Side-chain edits in a minibinder against a bacterial sigma factor

A tryptophan near the end of the target chain was the most distinctive residue of this site, lying against two binder helices at once. The target was a bacterial RNA polymerase sigma factor, possibly one domain of it, and the binder was a 77-residue miniprotein. All structures and binding effects here were computed, so experiments might show something different.

Target sequence: MRFVYEAHSTLIFSLCLKALGNYHDAEDCTQQVFTRAWKSRATYDPQRAMGAWLTGITRRVVADFYAAKDKQSKVVEATGTNTPAAGNGLSDDVIQRVMVHHSLTQLGPPQDRILAMVYIQDMSQRDVSEKLGIPLGTVKSHIYRGLATLRRLWEVHDG

Starting binder: SHNYSFELLDQIALIQLVLKVMLRNAKDAGDDKLAEEVRELSAEFDDKVENGTELEVRKAIPKVLRFAPDVLAKQMQ

The predicted pose of the binder on its target:
Amino acid sequence: MRFVYEAHSTLIFSLCLKALGNYHDAEDCTQQVFTRAWKSRATYDPQRAMGAWLTGITRRVVADFYAAKDKQSKVVEATGTNTPAAGNGLSDDVIQRVMVHHSLTQLGPPQDRILAMVYIQDMSQRDVSEKLGIPLGTVKSHIYRGLATLRRLWEVHDG
Amino acid sequence: SHNYSFELLDQIALIQLVLKVMLRNAKDAGDDKLAEEVRELSAEFDDKVENGTELEVRKAIPKVLRFAPDVLAKQMQ
């Protein structure tokens, strides 16, 4: 489990933080994910990706957290204190956005930001050019080079 | 085998978004031939993710990344 934790803890924490919006809750839920993964390891299907399995556990942990928070909020509401629910569950869209952002960190600035604006924030290249104050051709060149850099980093070598 | 690391899953997620944006841009430009090529590439990639080995998926990722910059370079003219 140590290797699994070391390989995956940053992404799982990022998912939890995005879903819960609170650093300490995200830490707690991250620990619960790996605890449940260890307890459930016999149910792991080796024909499915380990990350997909861990993401499924993360969805359950986040859902359980919200169910507990909702029960706590009903108690607080009965005592006259209301706090609007700000949390969101982990949709497939949220998970995809977190994973894409994580993959882009290898590029560094400015390409990580530009690719995130195009692919995560769904901005046109012209909108990126205007927001960053750089020529459209420069935006296109960064995207081209950023994708080429990722290709080189991720190229499989026979060896 | 589907013992993908989170690093590979992150790469897969990016590739799926790259293909999605390319398809939308091809459709918006009315480039039906490019849209069909992107659709076929996307279906092939998704099949490898679902049914292929980790090595097959890792080899498919650079193939998309070679295709995407070439399309972008043509549009820069």

1. With Q11→F in helix 1 and R66→L in helix 3, predicted binding weakened greatly relative to the running best, then the starting design. Binder Q11 had rested against target W154, and binder R66 against target R151. The variant could not be placed reliably, so contacts could not explain the loss or assign it to either edit.

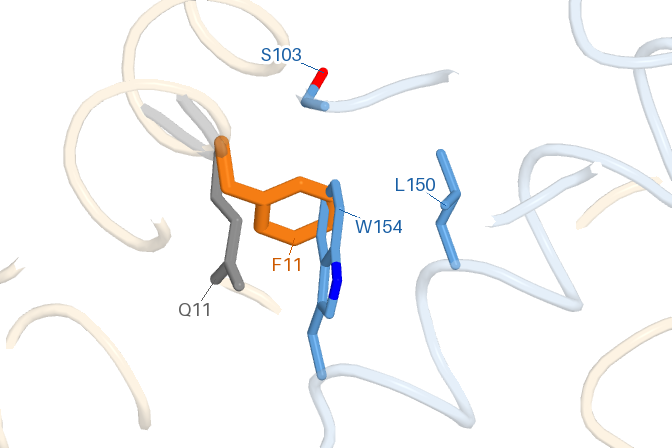
Q11→F, overlaid on the earlier pose near target S103, L150 and W154, with the old side chain gray, the new one orange and target residues blue. Dashes in these pictures mark polar contacts in a single prediction; the description keeps to bonds found in a majority of the models.

2. L14→K and M76→Q left a much weaker predicted binder. Binder L14 had sat among target V100, L104 and W154, while binder M76 touched target K140. No dependable pose emerged. Burying a lysine in that hydrophobic patch was a plausible cause, although the edits were not separated.

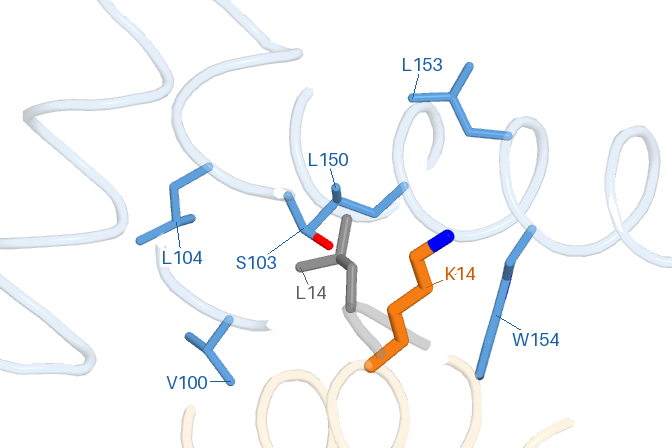
L14→K among target V100, L104 and W154.

3. The L17→R variant was predicted to associate far more readily and became the running best. In helix 1, the leucine had contacted target Q96 and V100. The arginine instead lay against target Y119, hydrogen-bonded to its backbone and formed a salt bridge with target D122. Its long reach and charged tip probably explained the gain.

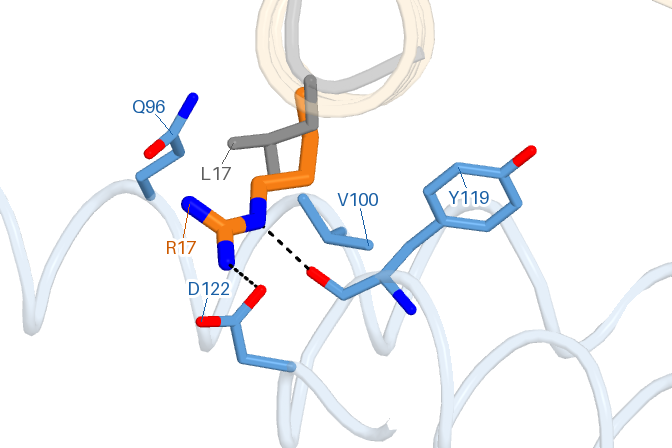
L17→R with target Q96, V100, Y119 and D122.

4. For R58→L with R66→Y, both in helix 3, modelled binding fell sharply. Binder R58 had only grazed target W154 and V156, while binder R66 sat near the like-charged target R151 and paired with target E155. Without a trustworthy pose, the cause remained unclear.

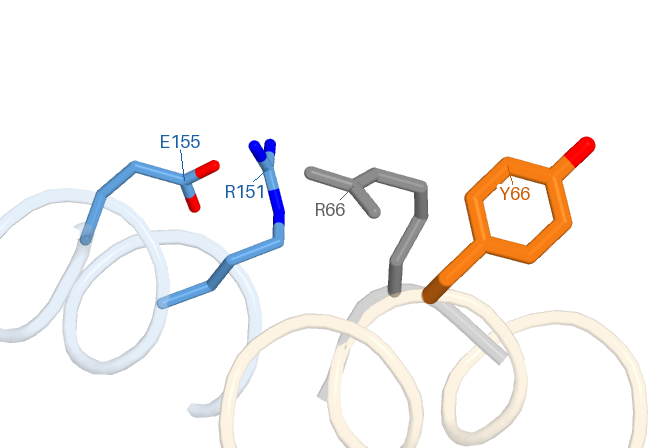
R66→Y, overlaid on the earlier pose beside target R151 and E155.

5. D10→N and A13→Y gave about an equally good predicted binder and were not kept. In helix 1, position 10 shifted from target H102 and S103 to M99, and position 13 from target M99 to Q96 and V100. The contacts seemed to be traded without net benefit.

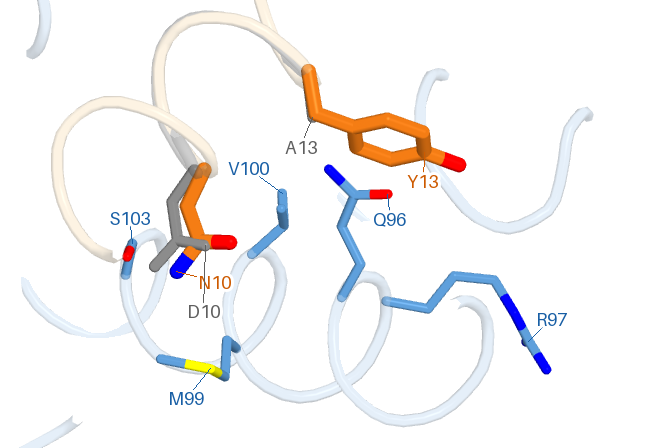
D10→N and A13→Y near target Q96, M99, V100 and S103, with the old binder overlaid on the new pose.

6. The variant carrying D10→S and P69→L was expected to associate more readily and became the running best. The serine kept target H102, added M99 and made a backbone-mediated hydrogen bond with S103. Nearby, binder E7 and Q11 gained hydrogen bonds to target H102 and S103, respectively. The leucine retained target Y144 and L147 and added A148. A small serine may have let helix 1 settle closer, and removing proline may have steadied helix 3, but neither was tested alone.

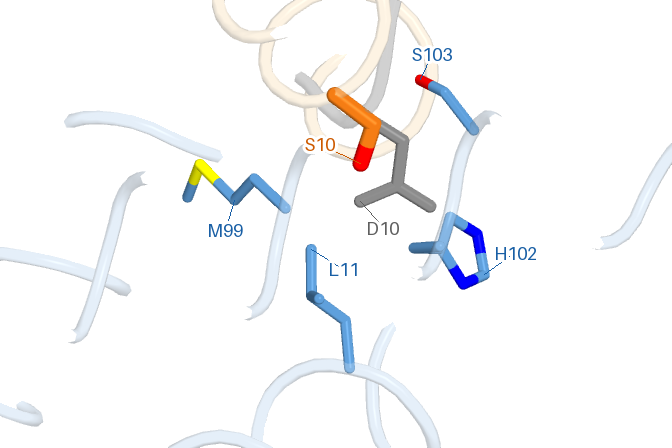
D10→S beside target M99, H102 and S103.

7. With M76→H, computed binding was essentially unchanged, and methionine stayed. At the end of helix 3, it had touched target K140, S141 and Y144, whereas histidine reached only K140. The lost contacts apparently mattered little.

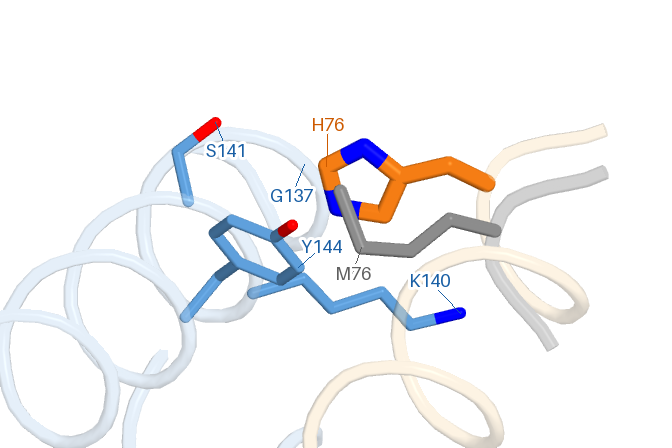
M76→H near target K140, S141 and Y144.

8. R66→D and Q75→E produced a stronger predicted binder, the new running best. Binder R66 had placed a positive charge beside target R151, and aspartate turned this into a salt bridge. Binder Q75 had only brushed target K140, whereas glutamate paired with it. Matching helix 3 to these basic residues probably helped, though each edit's share was unknown.

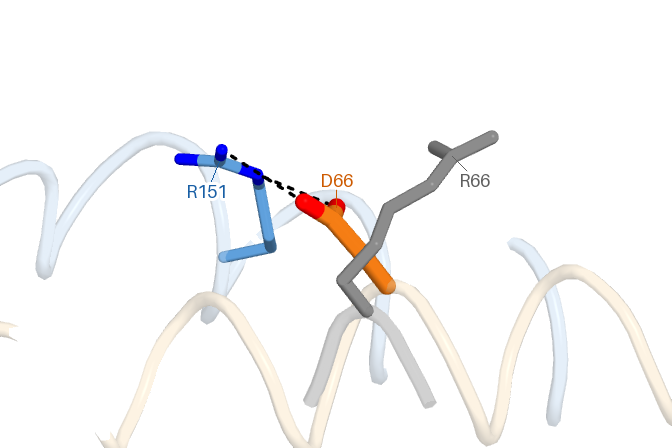
R66→D beside target R151.

9. The F6→L and L9→F variant was predicted to associate less readily than the running best. Leucine at position 6 kept the same target partners, H8, L11 and G51. Phenylalanine at position 9 kept target M99 and added A49, G51 and A52. The contacts alone did not explain the decline, though leucine may have filled the space less well than the original ring.

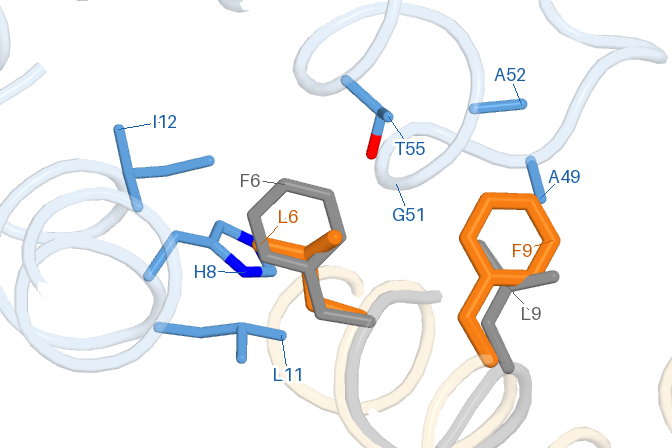
F6→L and L9→F with target H8, L11, A49, G51 and A52.

10. For N25→L with K59→W, predicted binding weakened. Binder N25, in helix 1, had skimmed target Q125, and leucine found no lasting partner. In helix 3, tryptophan preserved the contact with target V156 but lost the lysine's salt bridge to target D158. The bridge from binder E75 to target K140 also disappeared, suggesting that lost charge pairing contributed.

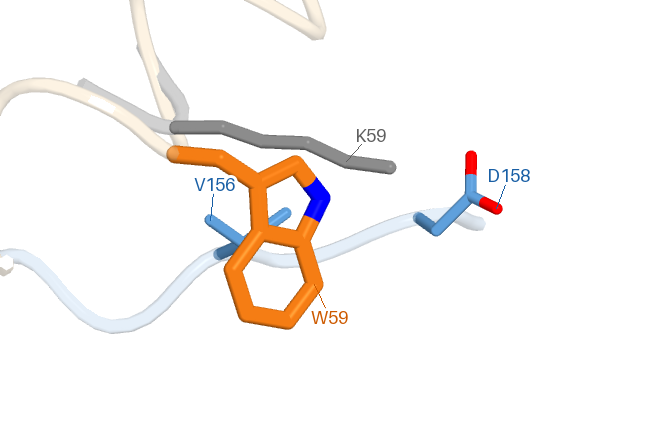
K59→W near target V156 and D158.

11. S10→I and R24→I left a weaker binder in the model. Isoleucine at position 10 touched only target M99, and the hydrogen bonds from binder positions 7, 10 and 11 to target H102 and S103 vanished. Position 24, farther along helix 1, gave up its salt bridge to target D122 with no stable replacement. Either loss could have been responsible.

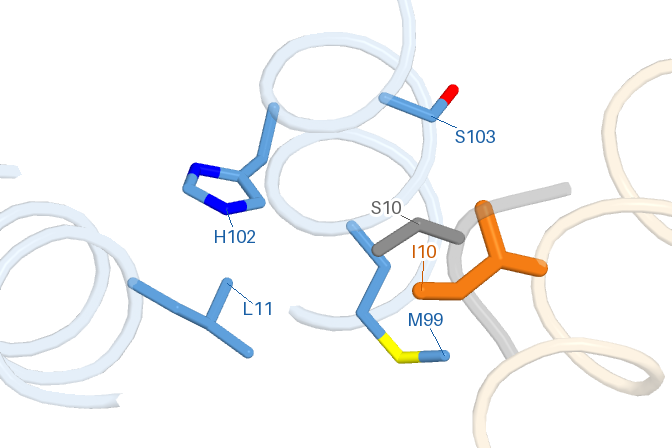
S10→I beside target M99, H102 and S103.

12. The variant with F6→W and Q11→I was computed to associate less readily. Tryptophan kept target L11 but exchanged H8 and G51 for M99. Isoleucine still touched target W154, but binder positions 10 and 11 both lost their hydrogen bonds to target S103, and binder L14 lost contact with W154. Together, the edits may have shifted how helix 1 sat.

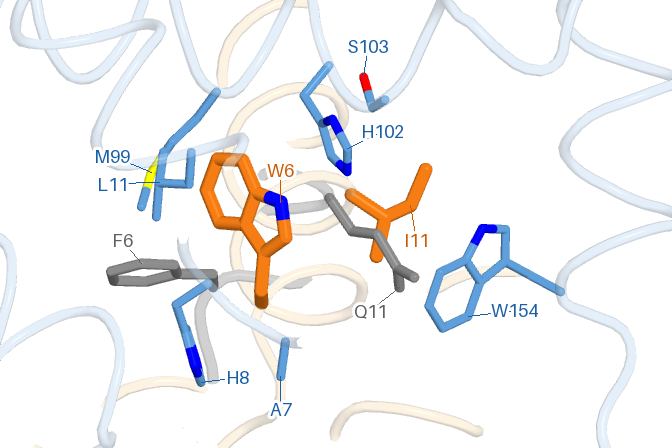
F6→W and Q11→I with target H8, L11, M99, S103 and W154.

13. With F6→L and L65→R, predicted binding weakened greatly. Position 6 kept its partners and added target I12. Binder L65 had lain against target R151 and W154, whereas arginine left W154, touched target L147 and brought its positive charge close to R151. Repulsion and lost hydrophobic packing were likely costs, although F6→L may have contributed.

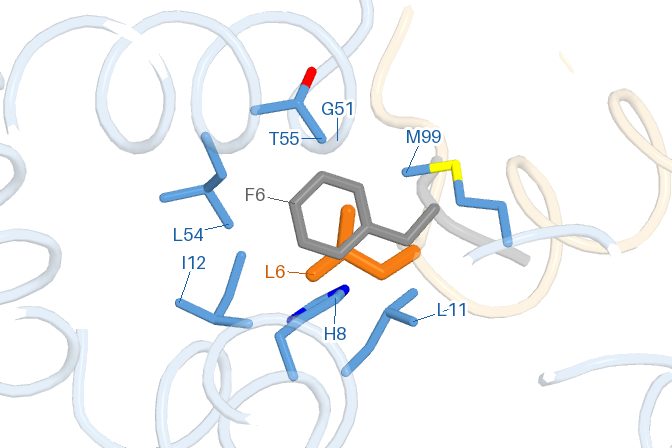
F6→L among target H8, L11, I12 and G51.

14. S10→L alone made a weaker predicted binder. Leucine touched target M99, H102 and S103, but the hydrogen bonds from binder positions 7, 10 and 11 were lost, as in the isoleucine variant. This single edit suggested that hydrophobic bulk here disrupted the surrounding polar contacts.

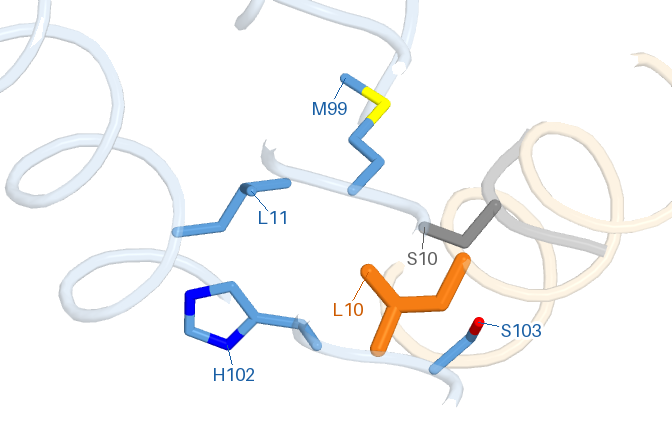
S10→L beside target M99, H102 and S103.

15. The L14→V variant was expected to associate less readily. Leucine had reached target S103, L104, Y119 and W154 from the middle of helix 1, while valine touched only target V100 and W154. The shorter, beta-branched side chain probably underfilled this patch despite being hydrophobic.

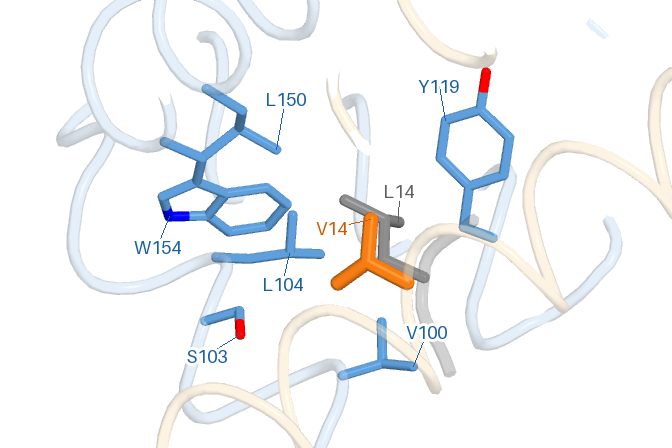
L14→V among target V100, L104, Y119 and W154.

16. For N3→D, modelled binding was about level with the running best, and the edit was not kept. This residue in the binder's opening loop still touched target R48 but lost a backbone-to-backbone hydrogen bond with target A49. A negative charge near the arginine may have compensated, or the bond may have mattered little.

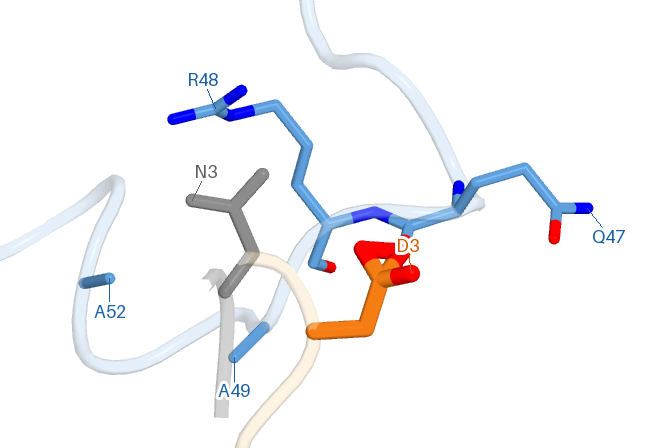
N3→D near target R48 and A49.

The overall best was variant 8, which carried D10→S, L17→R, R66→D, P69→L and Q75→E and was predicted to bind far better than the start.

Final binder: SHNYSFELLSQIALIQRVLKVMLRNAKDAGDDKLAEEVRELSAEFDDKVENGTELEVRKAIPKVLDFALDVLAKEMQ

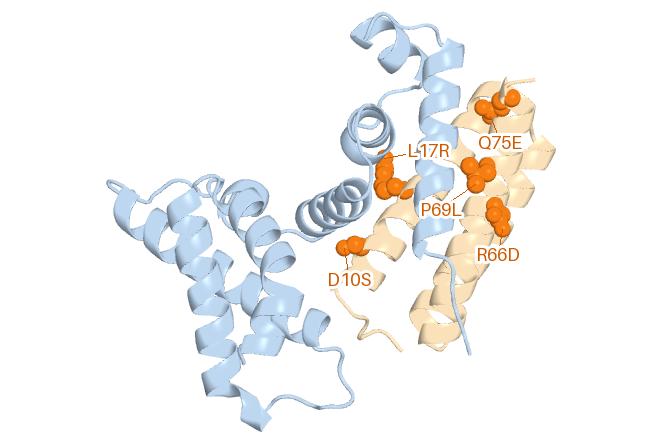
The final complex, with the target pale blue, the binder pale orange and side chains that differ from the start as orange spheres.

Along binder helix 1, the predictions favored arginine at 17, facing target Y119 and D122, the only gain traced to a single edit. They also preferred leucine at 14 against target L104, Y119 and W154, and a small polar serine at 10 beside target H102 and S103. Binder F6, Q11 and R24 looked worth keeping, although that evidence came from paired edits.

Along helix 3, also on paired evidence, the predictions favored leucines at 65 and 69 against the target helix running from Y144 to W154. Complementary charges surrounded them: binder D66 with target R151, binder E75 with target K140, and binder K59 with target D158. Binder positions 3 and 76 tolerated the substitutions tried. The predictions argued against large aliphatic side chains at 10, a shorter or charged residue at 14, positive charge beside target R151, and trading salt bridges for hydrophobic bulk.